Side-chain swaps in a nanobody designed against MltG

A tyrosine, set in a loop just ahead of two prolines, was the most distinctive residue of the site on the bacterial endolytic transglycosylase MltG. Nearby helices contributed both nonpolar and acidic side chains. Every verdict on binding here, like every structure, came from computation rather than measurement.

Target sequence, possibly a single domain: MFSRSMGERKVIKFMADHFWRRITPEMEGQAKDLGFTLDEIVTLASIVEKEGGKKDEKPMVAAVFHNRLKRRMRLQSDPTVIYDIEDFDGNLKKRHLEEKTPYNTYQIRGLPPGPICNPGLDAIVAALYPAPVDYLYFVSKNNGTHHFSLNLKSHNKAVITYQIKRRK

Starting nanobody, numbered sequentially along the chain: EVQLVESGGGQVETGGSLRLSCQASGSYGLIKQMAWFRQRPGKEREFVATISNFAGLQTYGSSVKGRFTISRDNAKSTVYLQMNSLKPEDTAVYYCYAKTKRGDSWGQGTQVTVSS

Each mutant was compared with the template, meaning the best design up to that point, initially the starting nanobody.

The first mutant carried Lys32Thr/Leu57Phe. In CDR1, Lys32 formed a salt bridge with target Asp33, hydrogen-bonded to Gln30 and touched Tyr129, while Leu57 in CDR2 lay against target Lys55, Pro59, Val125 and Ala126. Introduced into the template, the pair produced a large loss in predicted binding and was discarded. The complex could not be modelled reliably. Either the lost charge pair or the bulkier ring may have been responsible.

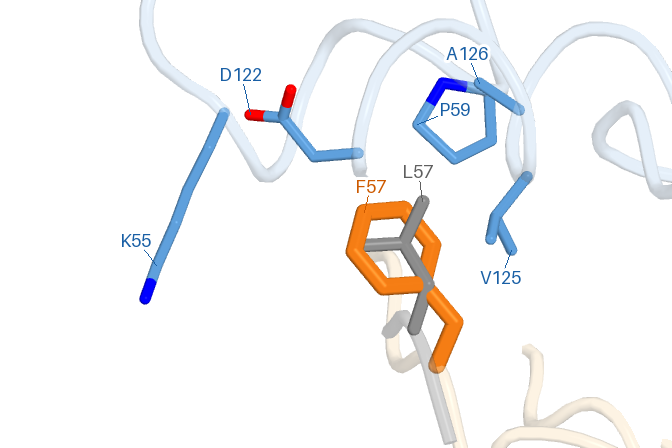
Leu57Phe beside target Lys55, Pro59, Val125 and Ala126, with the old side chain gray, the new one orange and target residues blue. The close-ups each come from a single predicted structure, whose polar contacts are dashed; the text follows the consensus of the predictions, so the two can differ.

Gln33Lys replaced a CDR1 glutamine that hydrogen-bonded to the backbone of target Tyr129 and Pro130. It rendered the nanobody a far weaker binder in the prediction and was dropped. No dependable binding geometry emerged. An amide can both donate and accept hydrogen bonds, and the longer, charged lysine was probably a poor substitute against this backbone.

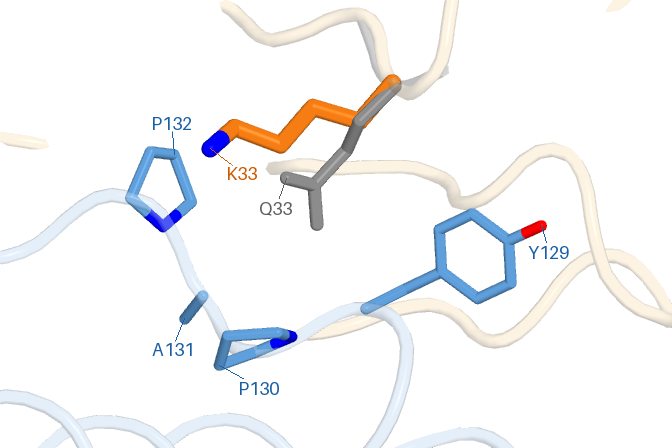
Gln33Lys, laid onto the template's pose, beside target Tyr129 to Pro132.

Gln33Leu/Phe54Leu changed the same glutamine along with a CDR2 ring that rested on target Glu26, Met27, Val125 and Tyr129. The variant was predicted to bind about as strongly as the template, which was retained. Leu33 traded the backbone hydrogen bonds for contact with target Pro132, and Leu54 kept target Met27 and Tyr129. Nonpolar packing may have compensated for the lost bonds, or one swap may have offset the other.

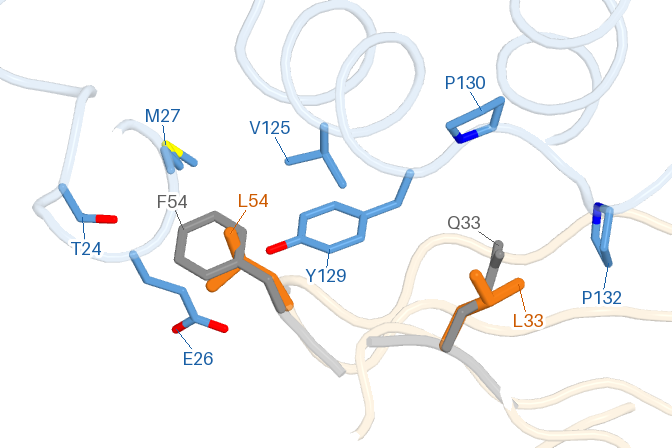
Gln33Leu/Phe54Leu with target Glu26, Met27, Val125, Tyr129, Pro130 and Pro132.

Ser52Ala/Phe54Leu combined that CDR2 swap with one at a serine lying against target Tyr129. In this binder, the pair boosted predicted binding, and the mutant became the template. Ala52 still met Tyr129, and Leu54 reached all of the phenylalanine's partners, although binder Ala55 drew back from target Val125. Position 52 may prefer a nonpolar group beside the target's ring, but neither swap was tested alone.

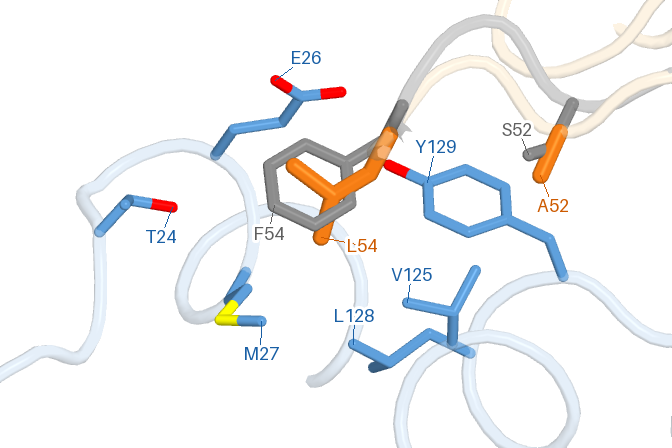
Ser52Ala/Phe54Leu with target Glu26, Met27, Val125 and Tyr129.

Gln33Phe put an aromatic ring in place of the amide bonded to the backbone of target Tyr129 and Pro130. It produced a large loss in computed binding and was not kept. The model gave no trustworthy placement of the nanobody. A rigid ring cannot reproduce those hydrogen bonds and may also have crowded the loop.

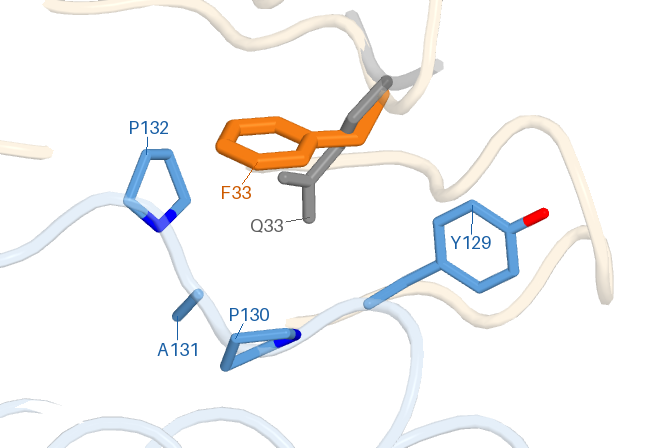
Gln33Phe, superimposed on the template's pose, beside target Tyr129 to Pro132.

Leu57Trp enlarged a side chain seated among target Lys55, Pro59, Asp122, Val125 and Ala126. The swap left the binder much less potent in the prediction, so leucine stayed. No reliable complex was obtained. The leucine bridged two helical segments of the target, and the space between them was probably too small for an indole.

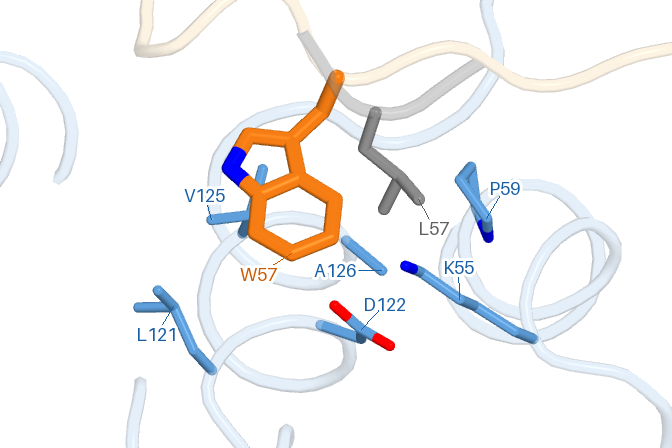
Leu57Trp among target Lys55, Pro59, Asp122, Val125 and Ala126.

Leu57Tyr placed a phenol among the same target residues. This variant was expected to bind far less strongly and was set aside. Of the leucine's partners, Tyr57 retained only target Val125. Together with the other aromatic swaps here, this suggested a recess shaped for a compact, branched side chain.

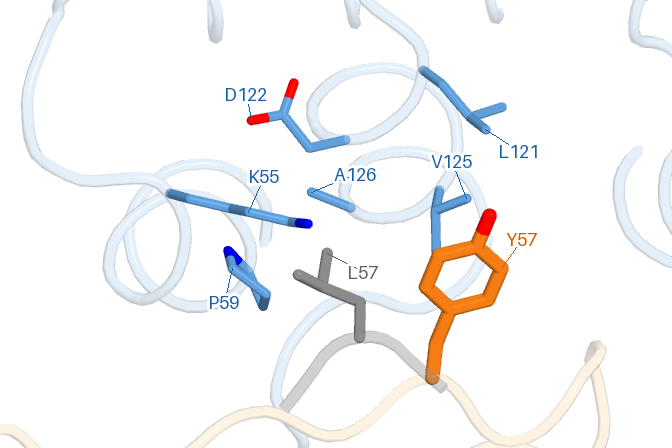
Leu57Tyr among target Lys55, Pro59, Asp122, Val125 and Ala126.

Ala55Tyr altered a CDR2 residue that only grazed target Val125. The swap improved modelled binding and was carried forward. Tyr55 lay against target Leu121 and Val125, while binder Leu54 gave up its contact with Val125. The ring probably covered nonpolar helix surface that a methyl group could not reach.

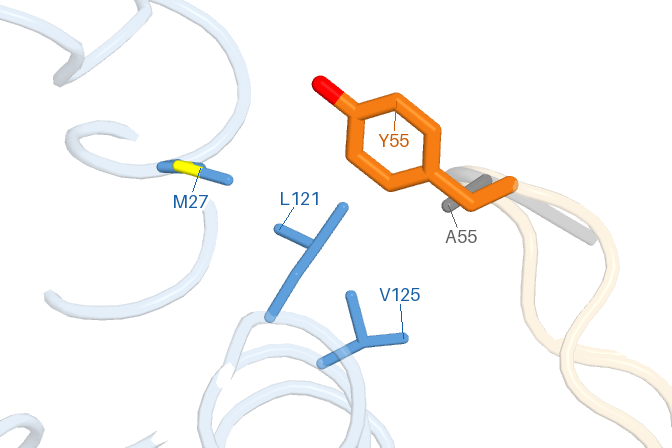
Ala55Tyr with target Met27, Leu121 and Val125.

Ala52Val added two methyl groups to a residue touching target Tyr129. Introduced into the template, it produced a gain in predicted binding and was adopted. Val52 contacted both Val125 and Tyr129 of the target, plausibly filling a small gap between them. Its surroundings also shifted: binder Lys32 settled against target Gln30 and Tyr129, binder Tyr55 moved from target Leu121 to Tyr129, and binder Asn53 and Leu54 released Tyr129.

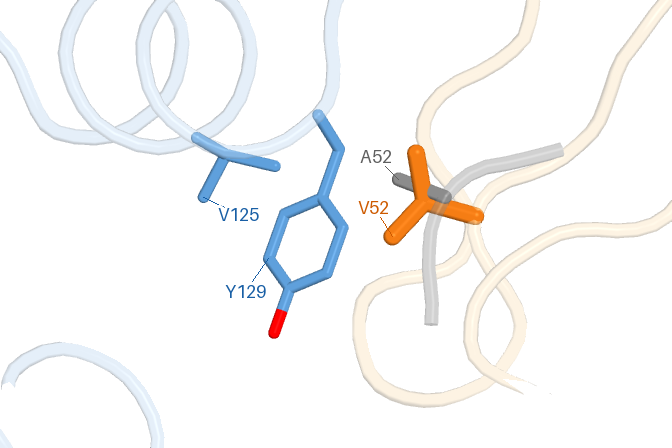
Ala52Val with target Val125 and Tyr129.

Val52Tyr/Tyr55Ile replaced that valine, which touched target Val125 and Tyr129, and a tyrosine that now hydrogen-bonded to target Thr24 and covered Met27, Val125 and Tyr129. The pair was predicted to make the binder far less potent and was rejected. No credible docked arrangement remained. Tyrosine may have overfilled the space at position 52, and isoleucine could not supply the hydrogen bond, but the two effects could not be separated.

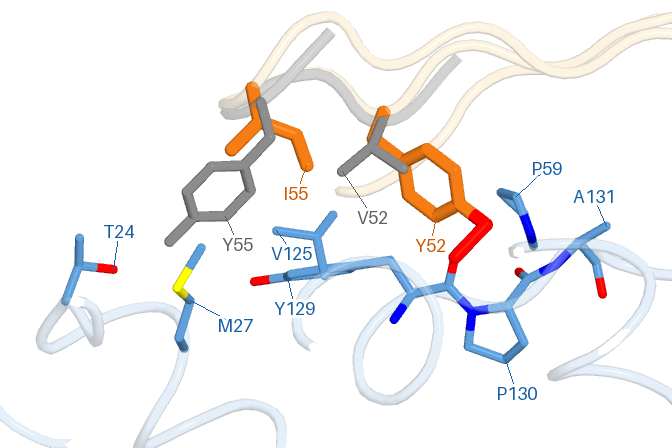
Val52Tyr/Tyr55Ile with target Thr24, Met27, Pro59, Val125 and Tyr129.

Thr50Ala/Tyr55Glu changed the same tyrosine and a CDR2 threonine resting on target Ala131 and Pro132. The variant was computed to bind about as strongly, and the template stood. Ala50 only brushed Pro132, and Glu55 lay on target Leu121 and Val125. Binder Leu54 picked up target Met27 and Tyr129, while binder Lys101 eased off target Asp33. Leu54 may have compensated by covering surface that the tyrosine had vacated.

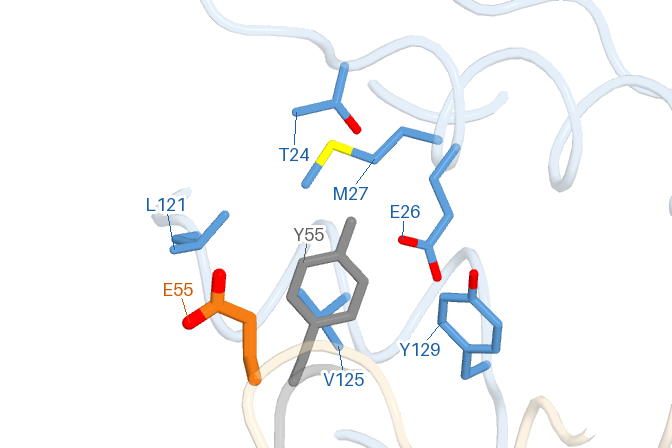
Tyr55Glu with target Thr24, Met27, Leu121, Val125 and Tyr129.

Asn53Arg/Tyr97Phe involved a CDR2 asparagine with no persistent target contact and a CDR3 ring lying on target Pro132. In this binder, the pair boosted predicted binding, and both swaps entered the template. Arg53 also lacked a steady partner, Phe97 stayed on Pro132, and binder Lys101 loosened its contact with target Asp33. These contacts did not explain the gain.

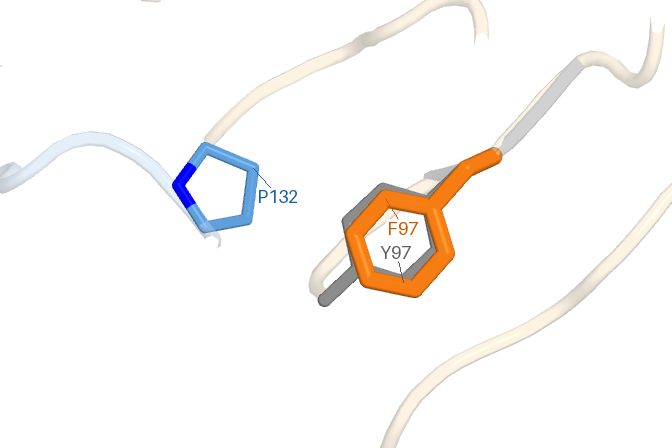
Tyr97Phe beside target Pro132.

Tyr55Phe/Lys101Ile removed the hydroxyl from the tyrosine bonded to target Thr24, and the charge from a CDR3 lysine at the edge of target Asp33. Together they produced a large loss in modelled binding and were discarded. Phe55 still covered target Met27, Val125 and Tyr129 but made no hydrogen bond, and Ile101 remained marginal to Asp33. Either the hydroxyl or the charge could have mattered, although the earlier Glu55 mutant had managed without the Thr24 bond.

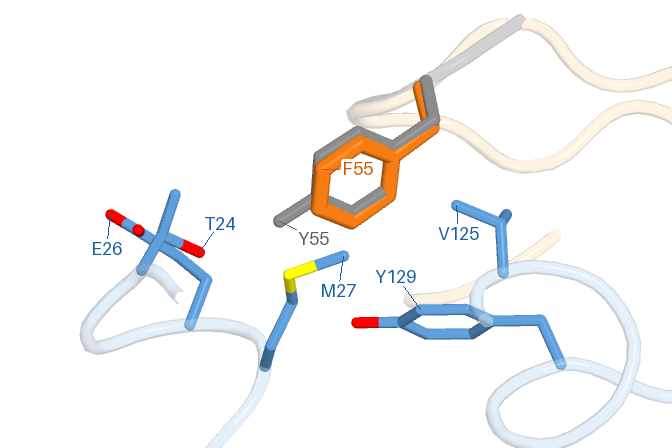
Tyr55Phe with target Thr24, Met27, Val125 and Tyr129.

Gln58Val changed a CDR2 residue in glancing contact with target Asp56 and Pro59. By prediction, it rendered the binder neither more nor less potent, and it was not adopted. Valine skimmed the same residues, suggesting that this side chain contributed little to the interface.

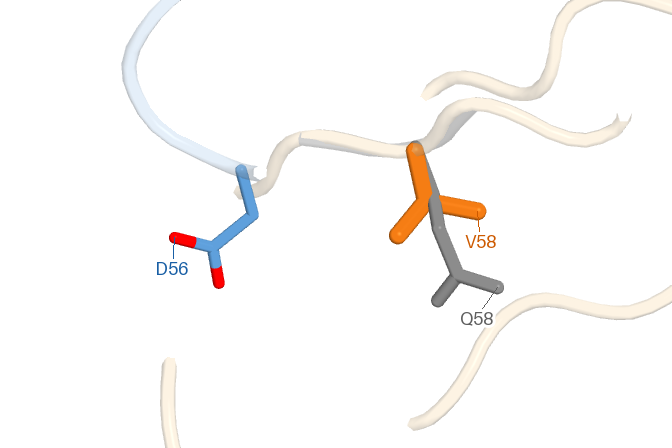
Gln58Val near target Asp56.

Gln58Val/Phe97Tyr repeated that swap and restored the hydroxyl to the ring on target Pro132. The variant was expected to bind about as strongly, leaving the template unchanged. Both positions kept their contacts, and binder Lys101 formed a salt bridge with target Asp33, without evident benefit. Because Gln58Val alone was neutral, either ring appeared acceptable at position 97. That pointed indirectly to Arg53 in the earlier gain, perhaps through longer-range attraction to the site's acidic residues.

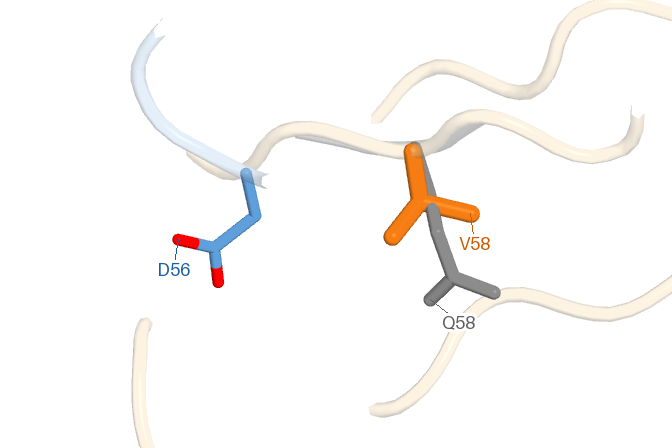
Gln58Val, in the double mutant, near target Asp56.

Thr59Phe replaced a CDR2 threonine that hydrogen-bonded to the backbone of target Asp56 and lay against Pro59 and Met60. The swap sharply reduced computed binding and was dropped. Phe59 touched Asp56 and Pro59 but lost the bond and Met60. Binder Thr50 came away from target Ala131 and Pro132, and binder Val52 from target Val125, although binder Leu54 and Lys65 gained contacts. The ring probably wedged part of the interface open.

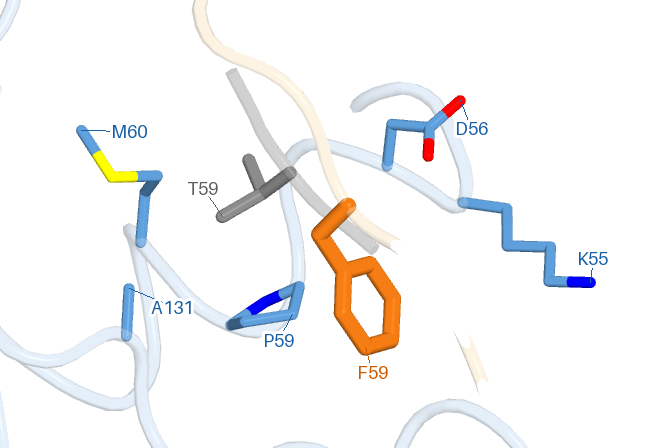
Thr59Phe with target Asp56, Pro59, Met60 and Ala131.

Gln33Leu/Val52Ala altered the glutamine, by then touching target Tyr129 and bonded to the Pro130 backbone, and the valine on target Val125 and Tyr129. Introduced into the template, the pair produced a large loss in predicted binding and was not kept. Leu33 shifted to target Pro132, and Ala52 held only Tyr129. Binder Tyr55 lost target Thr24 and Tyr129, while new contacts included a salt bridge from binder Arg53 to target Glu26. Undoing the favorable valine probably accounted for some of the loss, and the missing backbone bond may have added to it.

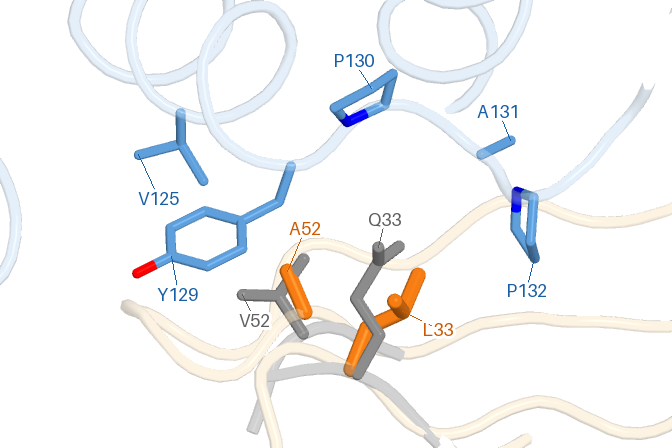
Gln33Leu/Val52Ala with target Val125, Tyr129, Pro130 and Pro132.

The best design overall was the template carrying Ser52Val/Asn53Arg/Phe54Leu/Ala55Tyr/Tyr97Phe. It was predicted to bind far better than the starting nanobody, and its interface was modelled with confidence.

Final sequence: EVQLVESGGGQVETGGSLRLSCQASGSYGLIKQMAWFRQRPGKEREFVATIVRLYGLQTYGSSVKGRFTISRDNAKSTVYLQMNSLKPEDTAVYYCFAKTKRGDSWGQGTQVTVSS

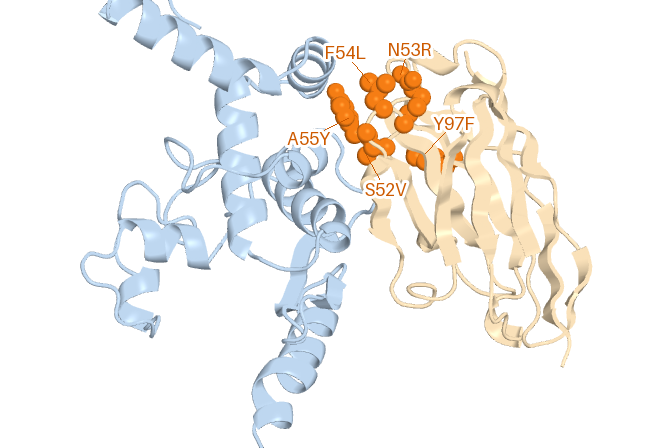
The final complex, with the target pale blue, the binder pale orange and side chains that differ from the start shown as orange spheres.

The predictions favored a binder that covered target Val125 and Tyr129 with closely fitted side chains: a small, branched valine at position 52 and a tyrosine at 55, which also reached target Met27 and Thr24. They favored leucine at 57 between the target's helices, and glutamine at 33 and threonine at 59 for hydrogen bonds to its backbone. Target Pro132 was surrounded by binder Phe37, Phe47, Thr50 and either phenylalanine or tyrosine at 97. Binder Lys32 paired with target Asp33, and binder Lys65 with target Asp56 and Glu57, although neither lysine was tested alone. Arginine at 53 possibly helped, and position 58 tolerated valine. The predictions disfavored aromatic rings at 33, 57 and 59 and lysine at 33. On the less direct evidence of double swaps, they also argued against tyrosine at 52 and against removing the Tyr55 hydroxyl and the Lys101 charge together.